# Pairing a minibinder with the strands of Immunity protein 50

Exposed β-strands pose a double chemical problem: their backbone groups need hydrogen-bond partners, while the neighboring side chains need a surface of matching shape and polarity. This site on Immunity protein 50 mixes hydrophobic and charged residues, so a 75-residue minibinder must accommodate both. All structures and binding effects here are computed, not measured.

Target sequence: MSASDWARLLDDPQSIQSLYDEEPDLSKCDLFHVLVDERRDSITLGFKTAQTPVRIKSEWEGKRYNSFTFYLVFSWVEQLAVQGWAAPAHKRVSIRRDPDEKLSVAITSEEASLLFRARSVVLSAARVGLVTSSV

Starting binder: MPKILKGYILELYFEKYYDEDDKKEKWAILAIVSDKKTGEIVFELYGPPKVTITPEKLEIYFPELGLKEIFELEN

Co-folded model of the target and the binder:
């Protein structure tokens, strides 16, 4: 099973825990954006889910929405290895804190993987939205 | 320790859509590789890629097109 306890690993866990009792399972989110930026030794992963927040910000009140989008920005990334990685169907996302206090990140599927280590992760650009499925 | 993708910025956008002709969900995928120093896009292709990164290379392979682009990385 993919870990679903990733909120505690954020530099600021309240950035997601203020919106959810249990943070979205990353393996069930659509991973729609991957940015590997050597300039900053960073990897940014963009996730979108139909599991909308249980507590909303005041700026979202009265808006129609059916989705929640957020980015995880990993910093001080090292040991990036990618093998045959393709579109995100049937993936498992795992983030764990290692004994040396760094994070190990794995996005895996049947014959593909995206693996790296990082010192920290922050939630960025969280927003609600309205997506049209099937059209 | 080697840098994670020396010389380049890799960006992948994945967008889910419903294909009316095939009656199923499909992924629209845009792959962009930019030169770190100039910011210039050196590779851009729409299609489902398979990405491989090792310390020596960034490889972007499109099986349905038989197209492979390889960017040599410096350590």
């Amino acid at each position: 099973m993919s870990a679903s306890d990733w909120a505690r690993l954020l530099d600021d866990p309240q950035s997601i825990q203020s919106l959810y009792d249990e943070e979205p399972d990353l393996s069930k989110c659509d991973l729609f954006h991957v940015l590997v930026d050597e300039r900053r030794d960073s990897i940014t992963l963009g996730f979108k889910t139909a599991q909308t927040p249980v507590r909303i910000k005041s700026e979202w009140e009265g808006k129609r929405y059916n989705s929640f989008t957020f980015y995880l920005v990993f910093s001080w990334v090292e040991q990036l290895a990618v093998q045959g990685w393709a579109a995100p169907a049937h993936k498992r996302v795992s983030i764990r804190r290692d004994p040396d206090e760094k994070l190990s990140v794995a996005i895996t599927s049947e014959e593909a993987s995206l693996l790296f280590r990082a010192r920290s992760v922050v939630l960025s650009a969280a927003r609600v939205g309205l997506v049209t499925s099937s059209v | 320790m080697p840098k994670i993708l020396k010389g380049y910025i890799l960006e992948l956008y994945f967008e889910k859509y419903y294909d009316e002709d095939d009656k199923k969900e499909k992924w629209a995928i845009l792959a962009i590789v930019s030169d770190k120093k100039t910011g210039e896009i050196v590779f851009e292709l729409y299609g489902p890629p398979k990405v491989t990164i090792t310390p020596e290379k960034l490889e972007i392979y499109f099986p349905e097109l038989g197209l492979k682009e390889i960017f040599e990385l410096e350590n």

Each candidate is built on the parent, the best design so far. Changes always refer to binder residues.

## p.Lys36Ser

Binder loop residue Lys36 lies against target Glu38 and Arg39, forming a salt bridge with the glutamate. With p.Lys36Ser, predicted affinity rises sharply. Serine keeps both neighbors and hydrogen-bonds to Glu38, while binder Ile9 gains contact with target Asp37. Removing a long, positive side chain beside an arginine may outweigh losing the salt bridge. This candidate becomes the parent.

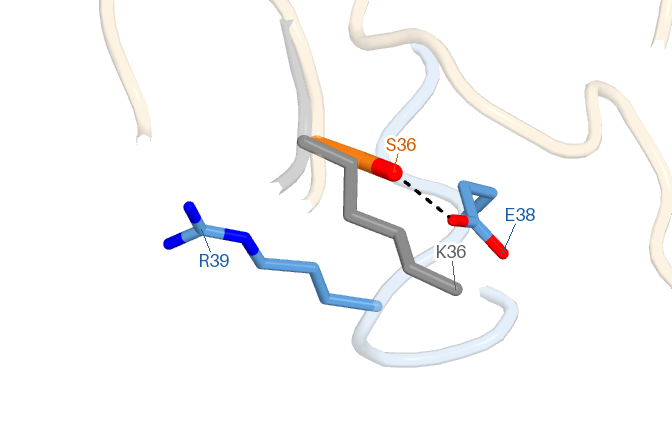
The p.Lys36Ser change beside target Glu38 and Arg39, with the old side chain gray, the new one orange and target residues blue. Only one of the repeated predictions is pictured each time, with dashes for its possible hydrogen bonds; the text goes by what most predictions agree on, which may be fewer bonds.

## p.Leu10Ser

Leu10, in the binder's first strand, meets target Val36 through both packing and backbone hydrogen bonding. According to the prediction, the p.Leu10Ser variant binds far worse than the parent. No reliable pose emerges, but serine is plausibly too small and polar to cover the valine. Leucine stays.

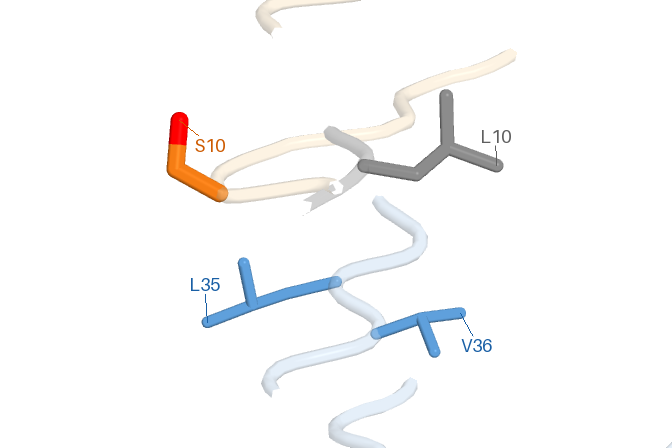
The p.Leu10Ser variant laid onto the parent's pose, with target Leu35 and Val36.

## p.Val51Pro

Val51, in the binder's fourth strand, touches target Val82 and pairs with the backbone of Gly84 and Trp85. For p.Val51Pro, binding is expected to deteriorate. Proline contacts Val82 and Trp85 and still bonds to Gly84, but loses the Trp85 hydrogen bond, probably because it has no amide hydrogen to donate. Valine stays.

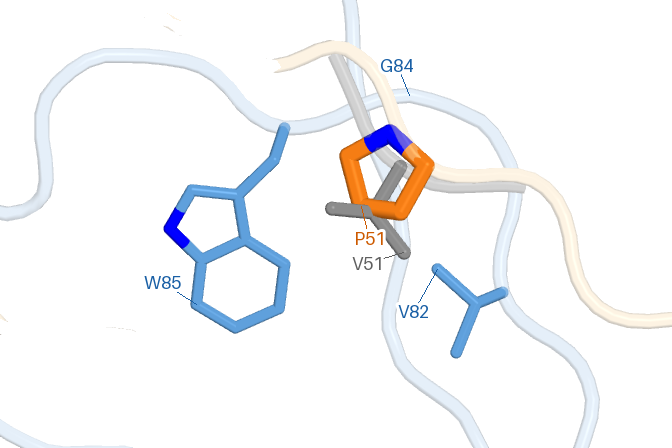
The p.Val51Pro change with target Val82, Gly84 and Trp85.

## p.Lys50His/p.Ile53Met

On the same binder strand, Lys50 touches target Gly84, while Ile53 rests against target Leu80 and Val82 and pairs with the latter's backbone. For p.Lys50His/p.Ile53Met, the model expects binding to fall steeply. Both replacements keep these contacts, which leaves the loss unexplained, and neither can be blamed alone. The pair is dropped.

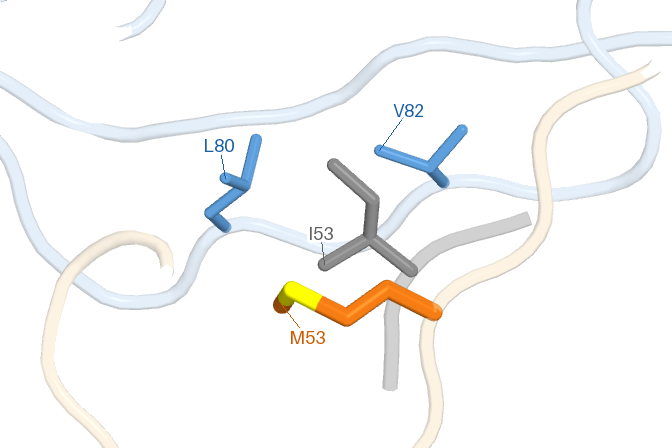
The p.Ile53Met change with target Leu80 and Val82.

## p.Leu10Pro

The p.Leu10Pro change replaces the binder leucine paired with target Val36, and predicted affinity falls sharply. The complex cannot be modelled confidently. Proline likely disrupts strand pairing, though the serine result suggests that losing leucine's side chain is already costly. The parent stands.

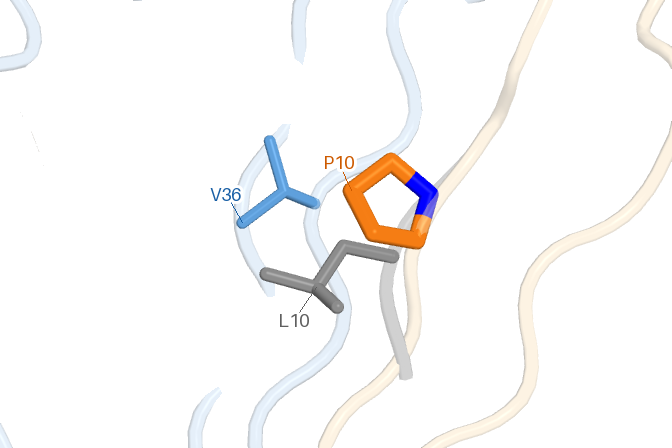
The p.Leu10Pro variant laid onto the parent's pose, with target Val36.

## p.Leu5Glu

Binder loop residue Leu5 also covers target Val36. The p.Leu5Glu variant is predicted to bind far worse than the parent. The pose shifts: glutamate forms a salt bridge with target Arg39, and binder Ile4 leaves target Val36 and Val77. An ion pair apparently cannot repay the lost hydrophobic packing, and the change is discarded.

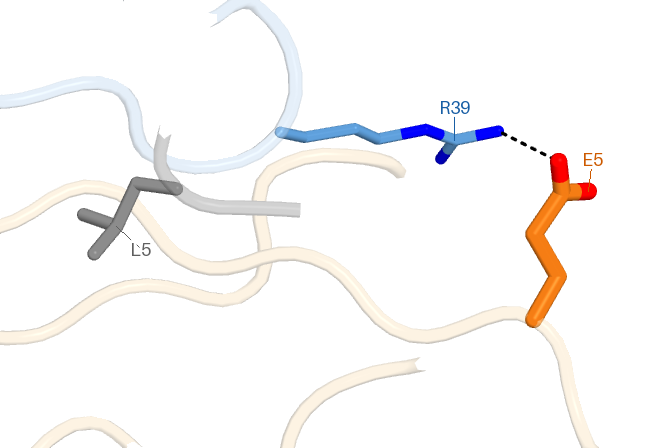
The p.Leu5Glu change near target Arg39, with the parent laid onto the new pose.

## p.Ile29Thr

Ile29, in the binder's second strand, leans on target Ala87. For p.Ile29Thr, modelled binding improves. Threonine only grazes the alanine, binder Lys3 gains a hydrogen bond to the target's Glu38 backbone, and binder Trp27 leaves target Pro88. A smaller, more polar residue may suit this spot, although the contacts offer no clear explanation. The change is carried forward.

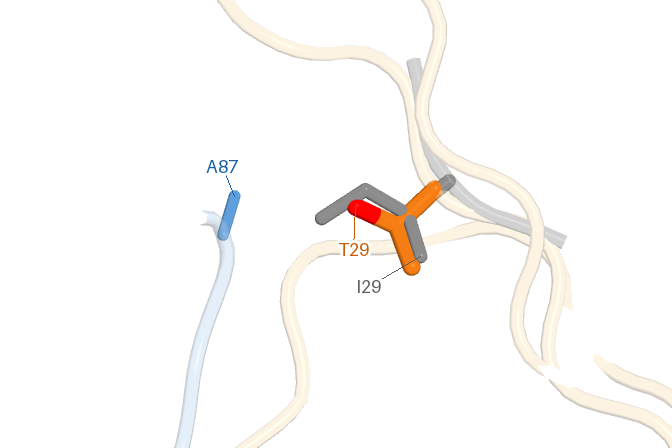
The p.Ile29Thr change with target Ala87.

## p.Tyr13Trp/p.Pro49Ala

The binder's first-strand Tyr13 contacts target His33, and its loop residue Pro49 skims target Trp85 and Ala86. For p.Tyr13Trp/p.Pro49Ala, the model expects binding to rise. Tryptophan spans target Phe32 as well as His33, while alanine remains peripheral. Broader aromatic packing is a plausible cause, but neither change is tested alone. Both enter the parent.

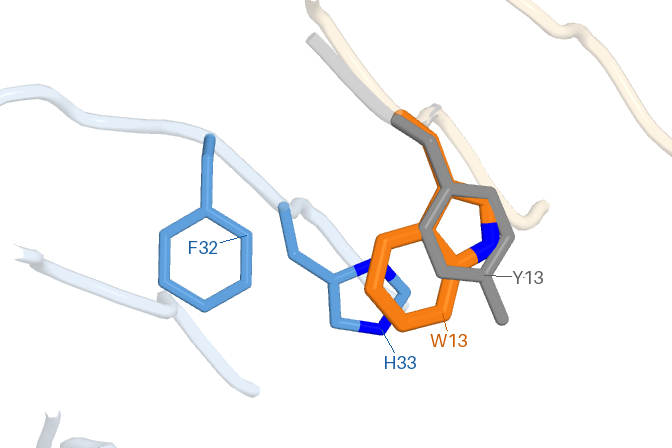
The p.Tyr13Trp change with target Phe32 and His33.

## p.Lys50Asn

Through p.Lys50Asn, the binder gives up the lysine lying against target Gly84, and its computed affinity holds steady. Asparagine makes the same contact, suggesting that a positive charge is unnecessary here. The parent keeps lysine.

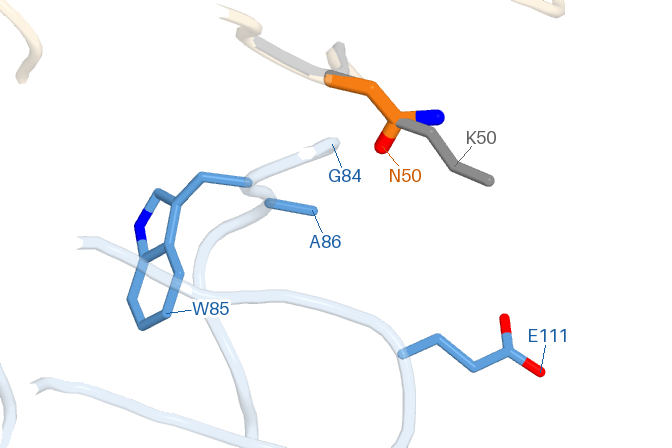
The p.Lys50Asn change with target Gly84, Trp85, Ala86 and Glu111.

## p.Ile4Trp/p.Ser36Tyr

Binder loop residue Ile4 nestles among target Val36, Asp41, Ile43, Val77, Glu78 and Leu80; binder Ser36 hydrogen-bonds to target Glu38 and touches Arg39. According to the prediction, p.Ile4Trp/p.Ser36Tyr binds worse than the parent. Tryptophan reaches Glu38 but loses Ile43 and Glu78, and tyrosine lacks serine's hydrogen bond. Either ring may be too bulky, and neither is kept.

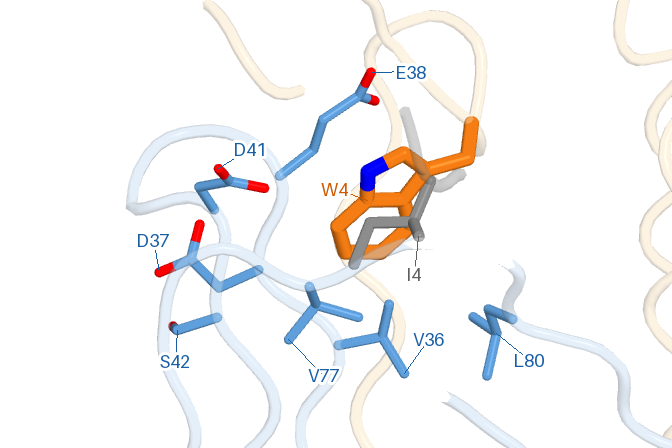
The p.Ile4Trp change among target residues including Val36, Glu38, Asp41, Val77 and Leu80.

## p.Pro2Thr/p.Lys3Phe

Near the binder's amino terminus, Pro2 and Lys3 only brush target Asp41. For p.Pro2Thr/p.Lys3Phe, predicted binding deteriorates greatly. In a shifted pose, threonine pairs with the backbone of target Val34 and Val36, and phenylalanine contacts target Val36 and Leu114. Binder Ile4 loses target Val77, Glu78 and Leu80, which may outweigh those gains. The parent is retained.

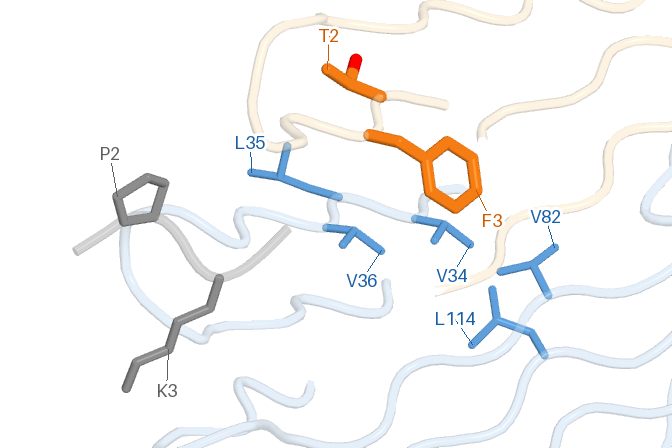
The p.Pro2Thr/p.Lys3Phe changes near target Val34, Leu35, Val36, Val82 and Leu114, with the parent laid onto the new pose.

## p.Leu12Glu

The binder's first-strand Leu12 packs against target Val34, and its backbone hydrogen-bonds to target His33 and Val34. For p.Leu12Glu, the model expects binding to fall heavily. No dependable pose results; burying a carboxylate against a hydrophobic surface is a likely penalty. Leucine remains.

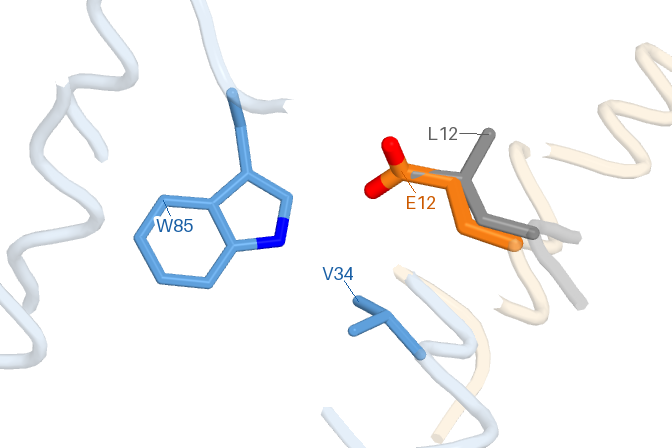
The p.Leu12Glu variant laid onto the parent's pose, with target Val34 and Trp85.

## p.Glu11Lys

Next door, binder Glu11 touches target His33 and Leu35. With p.Glu11Lys reversing its charge, predicted affinity holds steady. Lysine retains only the Leu35 contact, so the sign of the charge seems unimportant on this face of the strand. The change is not adopted.

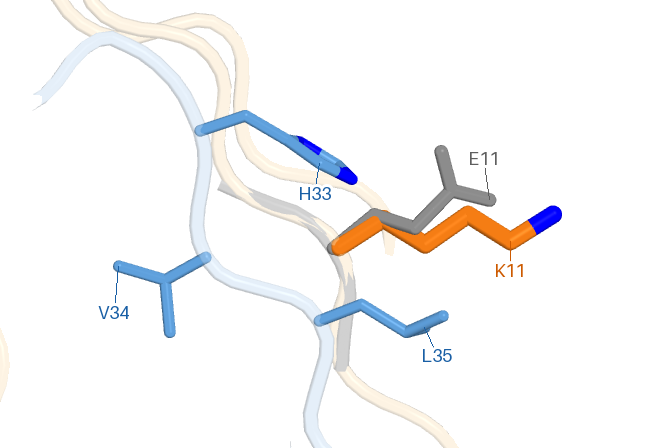
The p.Glu11Lys change with target His33, Val34 and Leu35.

## p.Ile53Phe

Binder Ile53 sits against target Leu80 and Val82. The p.Ile53Phe variant is predicted to bind worse than the parent. Phenylalanine preserves both contacts and the backbone pairing with Val82, so the cause is not obvious; its flat ring may fit less snugly. Isoleucine stays.

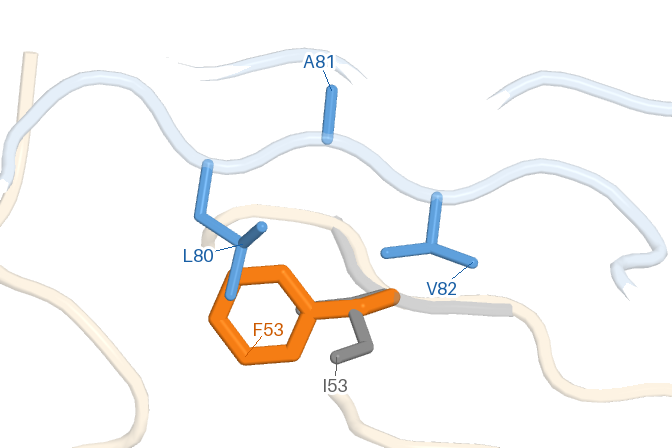
The p.Ile53Phe change with target Leu80, Ala81 and Val82.

## p.Tyr8His/p.Leu10Ile

In the binder's first strand, Tyr8 grazes target Val36 and Glu38, while Leu10 packs and pairs with that valine. For p.Tyr8His/p.Leu10Ile, binding is expected to deteriorate. The contacts are unchanged and do not explain why. Isoleucine's different branching could matter, as could losing tyrosine. Both changes are set aside.

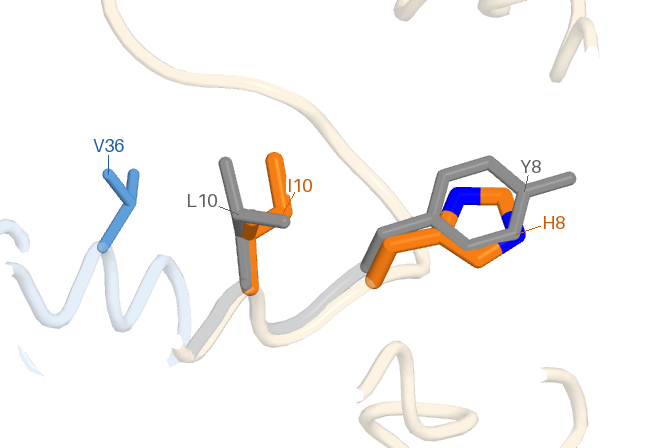
The p.Tyr8His/p.Leu10Ile changes with target Val36.

## p.Lys6Asp

Binder loop residue Lys6 scarcely reaches target Glu38. For p.Lys6Asp, the model expects binding to hold. Aspartate puts a like charge near Glu38, but binder Lys3 gains a salt bridge to that glutamate, perhaps offsetting the repulsion. The parent is unchanged.

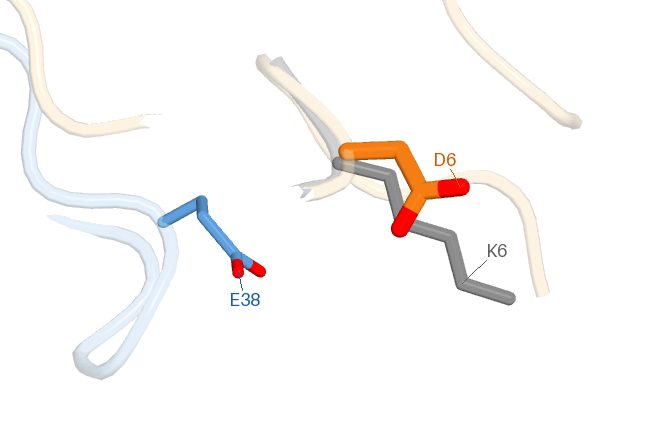
The p.Lys6Asp change with target Glu38.

## p.Ile53Arg

The p.Ile53Arg change replaces the binder isoleucine beside target Leu80 and Val82, and computed affinity falls. Arginine keeps those contacts and hydrogen-bonds to Leu80's backbone, but binder Ile4 loses target Val77, Glu78 and Leu80. As with phenylalanine, a larger side chain may disturb nearby packing. This candidate is dropped.

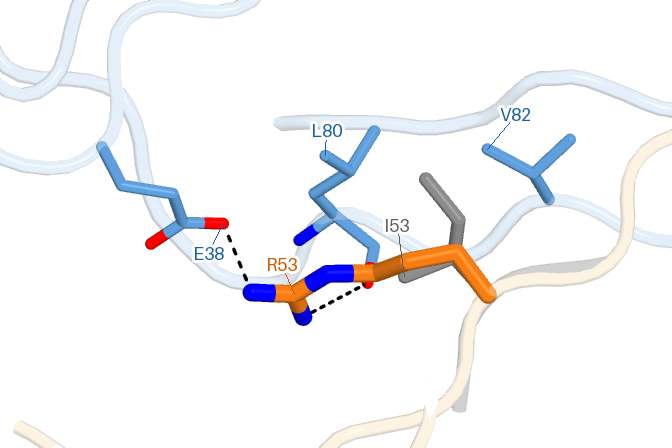
The p.Ile53Arg change with target Glu38, Leu80 and Val82.

## p.Leu5Lys/p.Ile9Trp

Binder Leu5 covers target Val36, and the first strand's Ile9 touches target Asp37 and Arg39. According to the prediction, p.Leu5Lys/p.Ile9Trp binds far worse than the parent. Lysine finds no lasting partner, tryptophan keeps only Arg39, and binder Ile4 again leaves target Val77, Glu78 and Leu80. The resemblance to p.Leu5Glu suggests that charge suits position 5 poorly, though tryptophan may contribute. Neither change is kept.

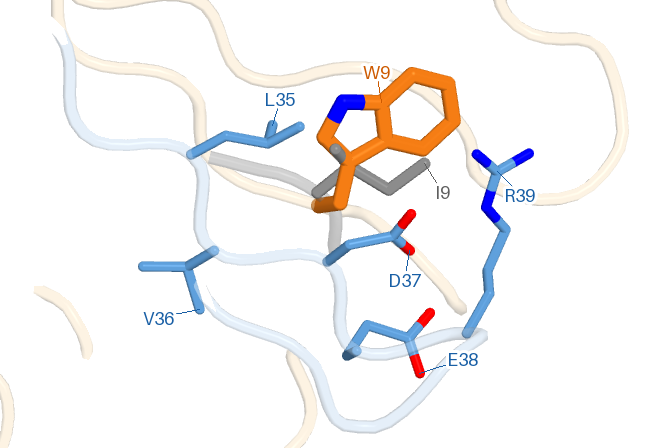
The p.Ile9Trp change with target Leu35, Val36, Asp37, Glu38 and Arg39.

## What this target wants from a binder

The best design overall carries p.Tyr13Trp/p.Ile29Thr/p.Lys36Ser/p.Pro49Ala. It is predicted to bind far better than the start, with a confidently modelled interface.

Final binder: MPKILKGYILELWFEKYYDEDDKKEKWATLAIVSDSKTGEIVFELYGPAKVTITPEKLEIYFPELGLKEIFELEN

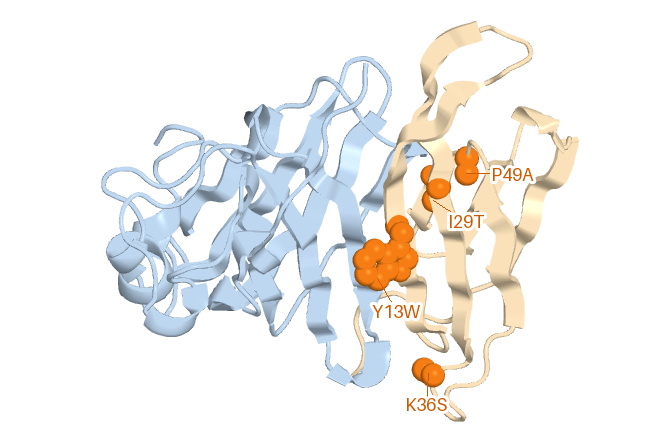
The final complex, with the target pale blue, the binder pale orange and side chains that differ from the start as orange spheres.

The predictions favor backbone pairing along both target strands. Binder Leu10, Leu12 and Phe14 pair with target Val36, Val34 and Phe32, while binder Val51 and Ile53 pair with target Gly84, Trp85 and Val82. Aliphatic side chains appear to support this arrangement: leucine at binder positions 5, 10 and 12, valine at 51, and isoleucine at 53 and probably 4.

Around that core, the predictions favor small polar residues in the binder, namely serine at 36, facing target Glu38 and Arg39, and threonine at 29. Tryptophan at 13 is favored together with alanine at 49, while positions 6, 11 and 50 tolerate the charge changes tried.

They disfavor proline in the pairing strands, polar or charged replacements for the interface leucines, and larger residues at binder position 53. New polar contacts appear to be a poor trade when they pull binder Ile4 away from its hydrophobic neighbors on the target.